Editing a nanobody against a cupin domain

The target is a cupin type-2 domain-containing protein from Burkholderiales: MDAARKQGQSGAVYDIVSRVRLVEERNYRVTQITMQGDQRSPWHVHTEIEDLFYITAGVLRITQHNPPETREIHAGESFSIQAKRPHFIEVADKRTVSFLLIQGYGQCDFNVVEDPNQPMTNGDT

The starting nanobody, numbered sequentially like the target, is: EVQLVESGGGLVQTGDSLRLSCAASGSVTSNNIMAWFRQAPGKQRELVARVLTKSNIQYADFAKVRFTISRDTAKQTVYLQMSSLRPEDTAVYYCAVFVDEDDYWGQGTQVTVSS

The two are predicted to dock like this:
Amino acid sequence: MDAARKQGQSGAVYDIVSRVRLVEERNYRVTQITMQGDQRSPWHVHTEIEDLFYITAGVLRITQHNPPETREIHAGESFSIQAKRPHFIEVADKRTVSFLLIQGYGQCDFNVVEDPNQPMTNGDT
Amino acid sequence: EVQLVESGGGLVQTGDSLRLSCAASGSVTSNNIMAWFRQAPGKQRELVARVLTKSNIQYADFAKVRFTISRDTAKQTVYLQMSSLRPEDTAVYYCAVFVDEDDYWGQGTQVTVSS
């Protein structure tokens, strides 16, 4: 019954350099993430938790919606995203960014959503 | 718990088509990224295609013309339609899903394309 297994350190299905879970508790977790080049997350939303980013190297660009907002966060700086706000993250300068992602307090999820800035093309049925 | 069951692999000839299926169960929803990867002997596992949303589907360059990924959300199943198969497509094909910011993998299905 091992058709699917969590593979410890992840980073392949949504393409990034590395994702290392440093702390995993019932109501919060801390993850070390490194991204480079043109890597970015999809647009996504968390239903309960907030994201706190602490940048350890490089520059992260964070784009949110409801309302629209874009920020660049430099090494030594932090930024938080409230629950229920659609967002994505990307490398700001096509180099390398590393950061801690602290998520909580509550049940973590990751819900990919459509780009809220992209109008739907007509003809869909 | 996440479970992924691949099927549809086999031995085929150059030029043939195959359709791979991956049934997902457990905590997988339509809001999760699903993908196909492949690994040939002695090579690193590589992306074939991923479905992020209905309107956001990504393909590796080698797959753009010959392969189609699709998702049946009612069955929580992702498909890979492969056409014009070549010997270099010979590999174990893995289904993968990204749930709660972790990757989960199936056990893989062998595709062998004879010349």

All structures and effects here come from computational predictions assessed at the binding interface, not from measurements.

Is binding enhanced by A96->D and Y104->G in the binder's CDR3? No, predicted binding is greatly diminished. The variant has no reliable pose. Glycine removes the ring that lay against the target's A4, R5 and K6, and aspartate puts a charge near its greasy V13. Either could be responsible.

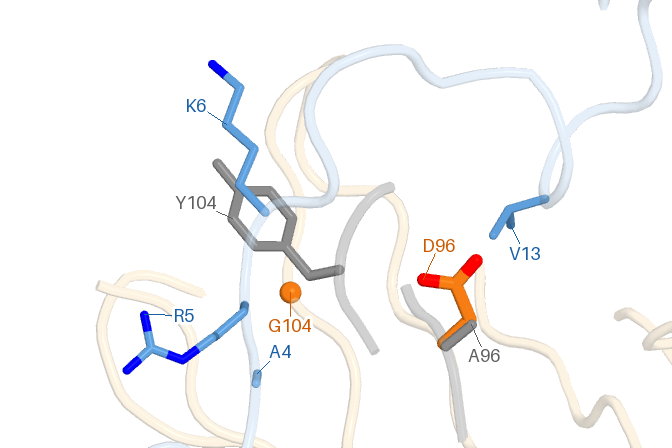
Y104->G and A96->D on the parent's pose near target A4, R5, K6 and V13, with old side chains gray, new ones orange and target residues blue. Dashes in these pictures mark polar contacts in a single prediction; a bond that most other predictions lack is treated as absent in the text.

Do L52->I and Y59->L in CDR2 cost us anything? No, the model shows a gain. Isoleucine keeps leucine's contact with the target's P42 and also reaches V112, suggesting that its branched shape suits this hydrophobic patch. Neither residue at binder position 59 touches the target consistently. This variant becomes the parent.

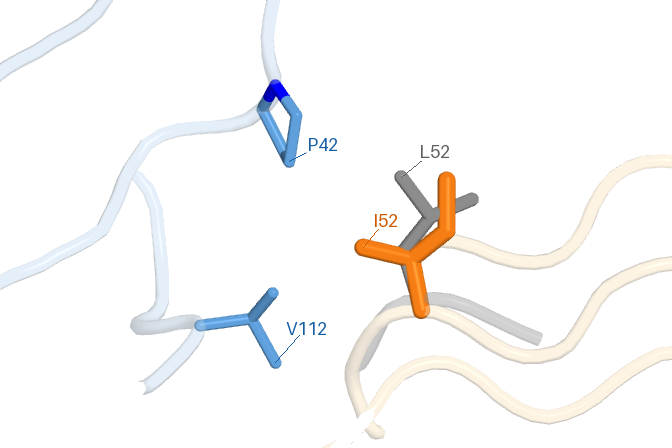
L52->I beside target P42 and V112.

Is a variant with N31->H in CDR1 and D100->N in CDR3 going to bind worse? No, it is predicted to bind better. Histidine retains the packing on target N111 and the backbone pairing with V112, and adds a hydrogen bond to V112's backbone. Asparagine, which can donate hydrogen bonds as well as accept them, gains bonds to the target's R29 and the backbone of C108 and D109. Both edits carry forward.

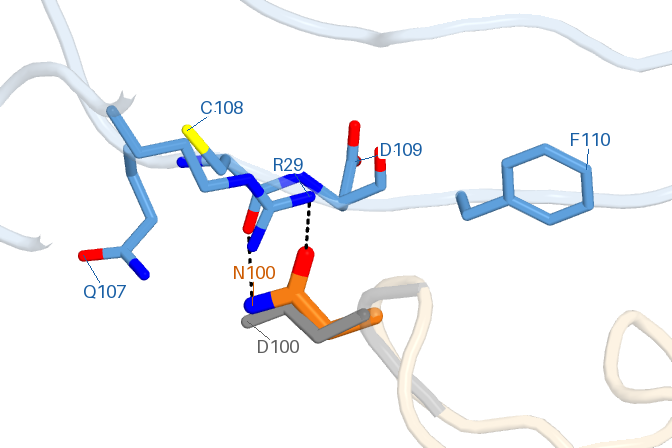
D100->N with target R29, C108 and D109.

What happens when the binder carries I33->R and V97->S? Predicted binding deteriorates sharply, and no dependable pose emerges. Binder I33 rested on the target's V13 and V112, probably a poor home for a long, charged arginine. Binder V97 only grazed V13, though serine could disturb the nanobody's own packing.

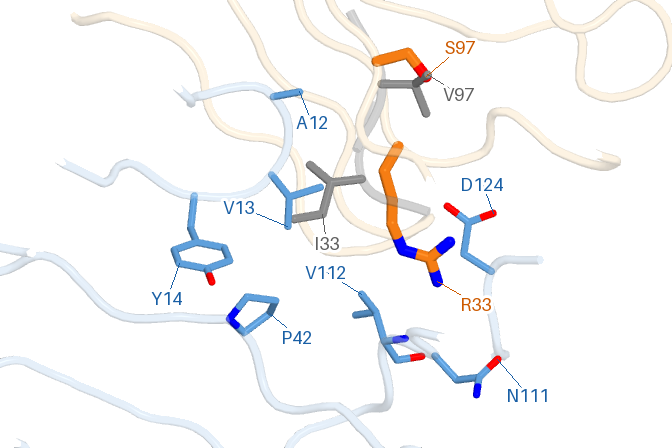
I33->R and V97->S near target V13 and V112.

Is it true that the parent and a variant with H31->I, D103->S and Y104->E bind about equally? False, the variant is modelled as far worse. The pose moves, and binder position 31 lets go of target N111 and V112. Serine bonds to the target's Q9 backbone in place of aspartate's bonds to Q7, A12 and V13, while glutamate loses tyrosine's contact with K6.

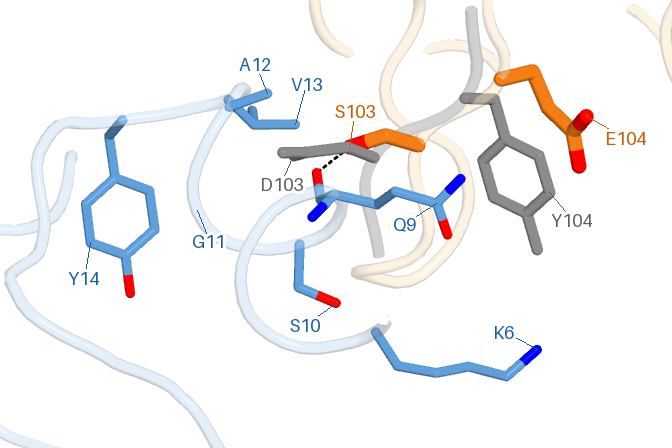
D103->S and Y104->E with target K6, Q9, A12 and V13.

Is binding enhanced by R50->Y, T53->I and F98->Q? No, it is computed to be much diminished. Tyrosine touches target Y14 but gives up arginine's hydrogen bonds to the A12 and V13 backbone. Isoleucine packs where threonine did, yet has no hydroxyl to bond with target E114. Glutamine covers less than phenylalanine, losing the target's R19 and F110.

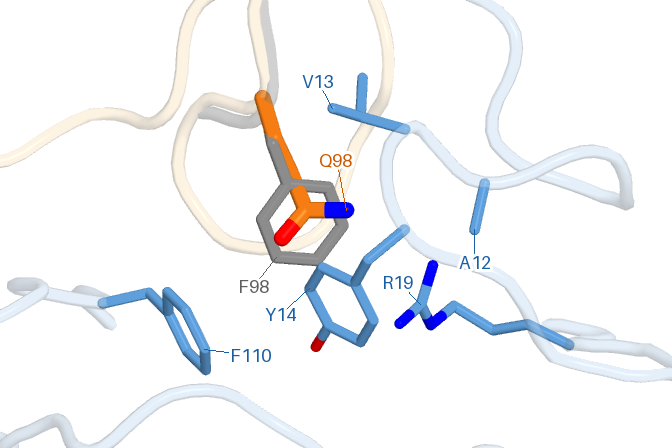
F98->Q with target V13, Y14, R19 and F110.

Does pairing R50->Y with Y104->I cost us anything? Yes, the predicted loss is large. With no trustworthy pose, we know only what is replaced: arginine's bonds to the target's A12 and V13 backbone, and tyrosine's packing on K6. A second setback involving R50->Y suggests the arginine matters, though neither step isolates it.

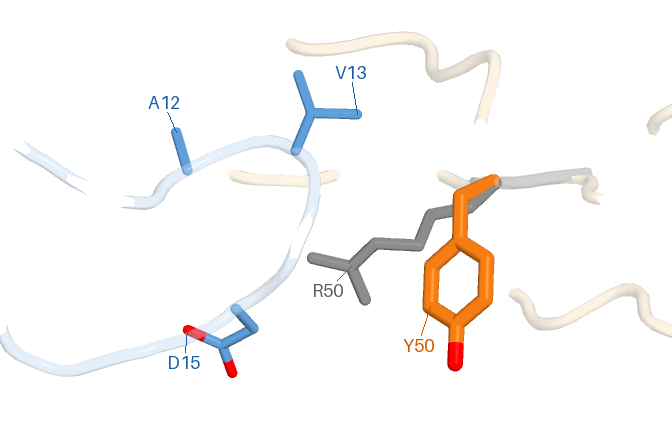
R50->Y on the parent's pose near target A12, V13 and D15.

Is a variant with I33->A, K54->R and F98->D going to bind worse? No, the prediction is better. Alanine and aspartate both keep only target V13 from their predecessors' contacts, but the binder settles differently: its A35 meets target A12, and its framework F37 moves onto S10 and G11. The smaller side chains may make room for this shift. Arginine keeps the backbone bond to target E114 and adds packing on M120. This is the new parent.

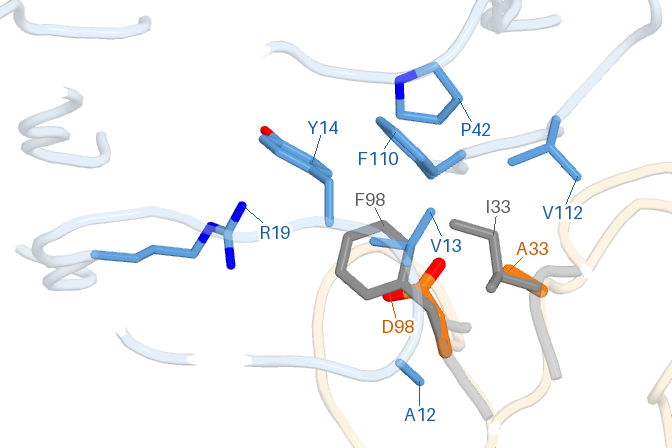
F98->D and I33->A with target V13, Y14, F110 and V112.

What happens with H31->W and D102->E? Binding probably deteriorates a great deal. In the model, tryptophan holds neither target N111 nor V112, perhaps because it is too bulky. Glutamate keeps the negative charge but loses aspartate's salt bridge to target R21, and binder N100 loses its bonds to R21 and R29.

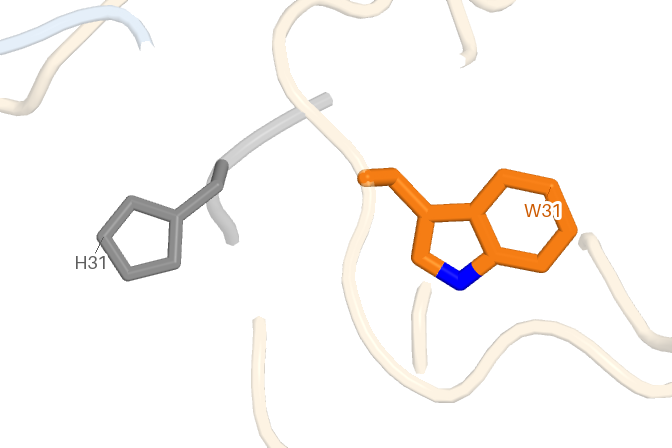
H31->W, with the parent laid onto the variant's pose.

Is it true that H31->K, A33->I and N100->D leave binding about the same? False, predicted binding is worse. Lysine keeps the backbone pairing with target V112 but lacks histidine's extra bond. Isoleucine regains V112, yet the pose shifts and the new contacts of binder A35 and F37 disappear. Aspartate bonds to the target's F110 backbone while dropping R21, C108 and a bond to R29.

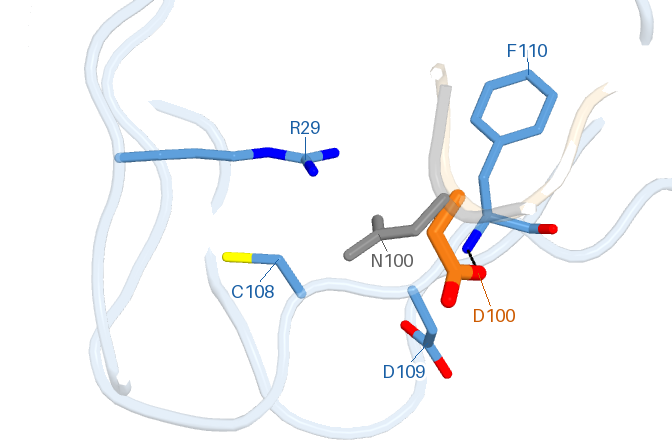
N100->D with target R29, C108, D109 and F110.

Is binding enhanced by I52->A and N100->D? No, it falls steeply in the prediction. Alanine still touches target V112 but no longer reaches P42. Aspartate again sheds much of asparagine's bonding, and its charge may sit poorly beside target D109. The binder's neighbouring E101 also loses target Y14 and its packing on R19.

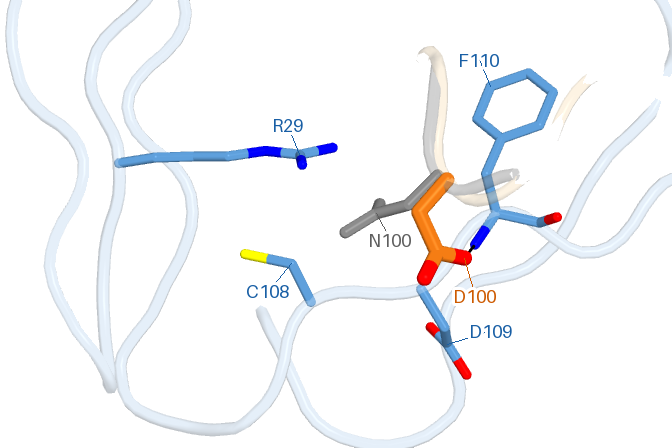
N100->D beside target R29, C108, D109 and F110.

Do H31->T and R54->N cost us anything? Yes, a great deal of predicted binding. Threonine stays paired with the target's V112 backbone but trades histidine's extra bond there for one to N111. The short asparagine merely brushes target E114 and D124, losing arginine's backbone bond to E114 and its packing on M120.

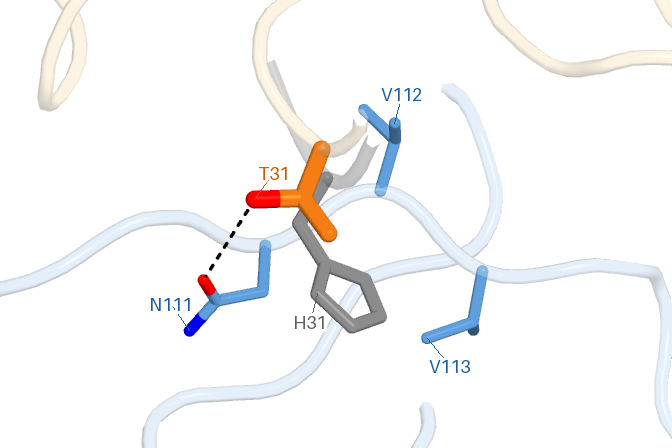
H31->T with target N111, V112 and V113.

Is a variant with A33->I and D98->N going to bind worse? Yes, the model says worse. Asparagine touches target V13 just as aspartate did, and isoleucine adds V112. But the pose moves again, taking binder A35 off target A12 and binder F37 off S10. Both returns to isoleucine lose these contacts, suggesting that this pose needs a small residue at binder position 33.

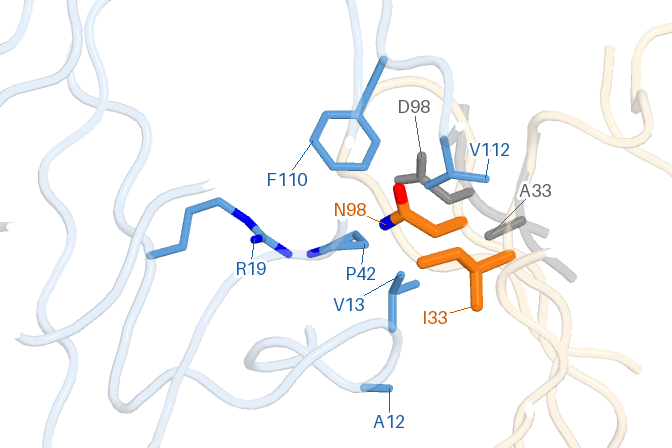
A33->I and D98->N near target A12, V13 and V112.

What happens when the binder carries T53->Y, A96->V and N100->D? Binding is expected to deteriorate markedly. Tyrosine keeps threonine's packing but not its hydrogen bond to target E114, and in the shifted pose binder R54 and S55 lose their backbone bonds to E114 too. Valine gains packing on target A12, while aspartate again weakens the network around target R21, R29 and C108.

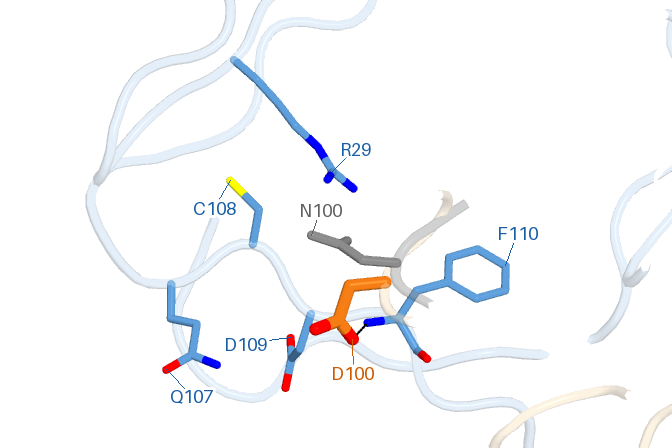
N100->D among target R29, C108, D109 and F110.

Is it true that R54->Q and D103->G leave binding about level? False, the variant is predicted to bind worse. Glutamine preserves the backbone bond to target E114 but rests on D124 instead of M120. Glycine pairs with the target's Q7 backbone, giving up aspartate's packing on G11 and bond to A12.

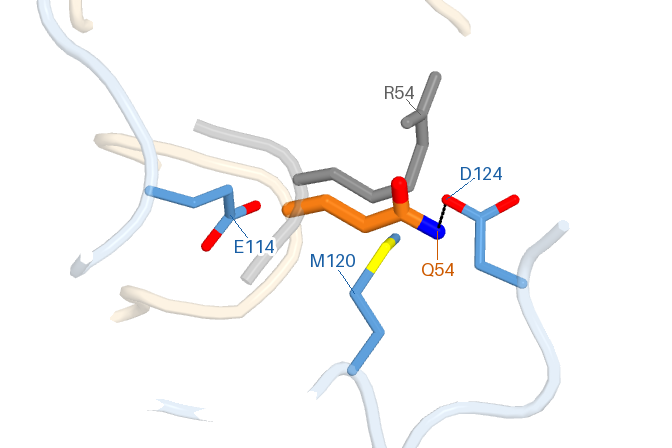
R54->Q with target E114, M120 and D124.

Is binding enhanced by V97->L, N100->H and E101->D? No, computed binding is far lower. Leucine, like valine, hardly meets target A12. Histidine only rests on target D109, with none of asparagine's hydrogen bonds. The shorter aspartate keeps the salt bridge to target R19 but misses R29, Y14 and F110. Binder H31 also comes away from target N111 and V112.

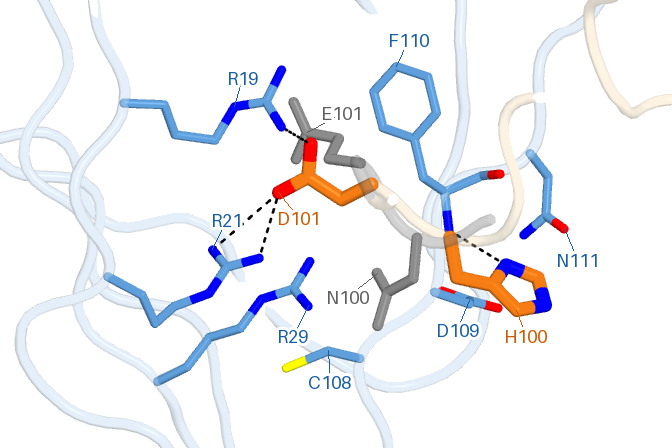
E101->D and N100->H with target R19, R21, R29 and D109.

The best design carries N31->H, I33->A, L52->I, K54->R, Y59->L, F98->D and D100->N. It has a confidently modelled interface and is predicted to bind far better than the start: EVQLVESGGGLVQTGDSLRLSCAASGSVTSHNAMAWFRQAPGKQRELVARVITRSNIQLADFAKVRFTISRDTAKQTVYLQMSSLRPEDTAVYYCAVDVNEDDYWGQGTQVTVSS

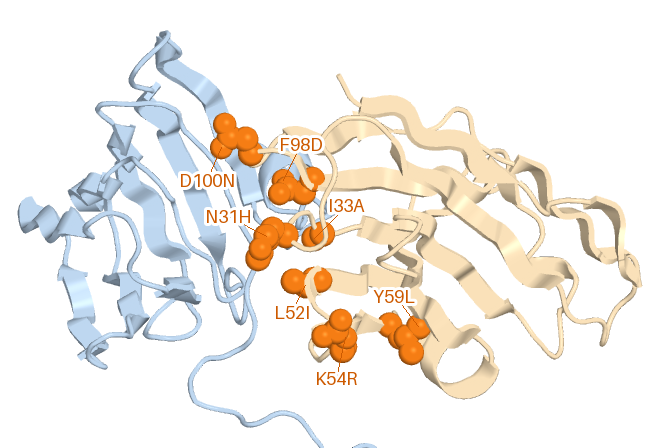
The final complex, with the target pale blue, the binder pale orange and side chains that differ from the start as orange spheres.

So what does this target want? Every step combines edits, so single-position preferences are inferences. Against the target's R19, R21 and R29, the predictions favor a neutral amide at binder position 100, bonding to R21, R29 and the C108 backbone, followed by acids of the right length, E101 and D102.

Along the target's N111 to E114, they favor binder H31 for hydrogen bonding, a branched hydrophobe at 52 spanning target P42 and V112, and small hydroxyls at 53 and 55 for E114. A long arginine at binder position 54 reaches target M120.

At the target's S10 to D15 loop, they favor a small residue at binder position 33, with F37 packing, R50 bonding to the loop's backbone and D15, and D103 bonding to A12. Aspartate serves at binder position 98, where no ring appears necessary.

The predictions argue against aspartate at binder position 100, a large side chain at 33, tyrosine at 50, and replacing H31, T53 or R54 with residues that give up their contacts.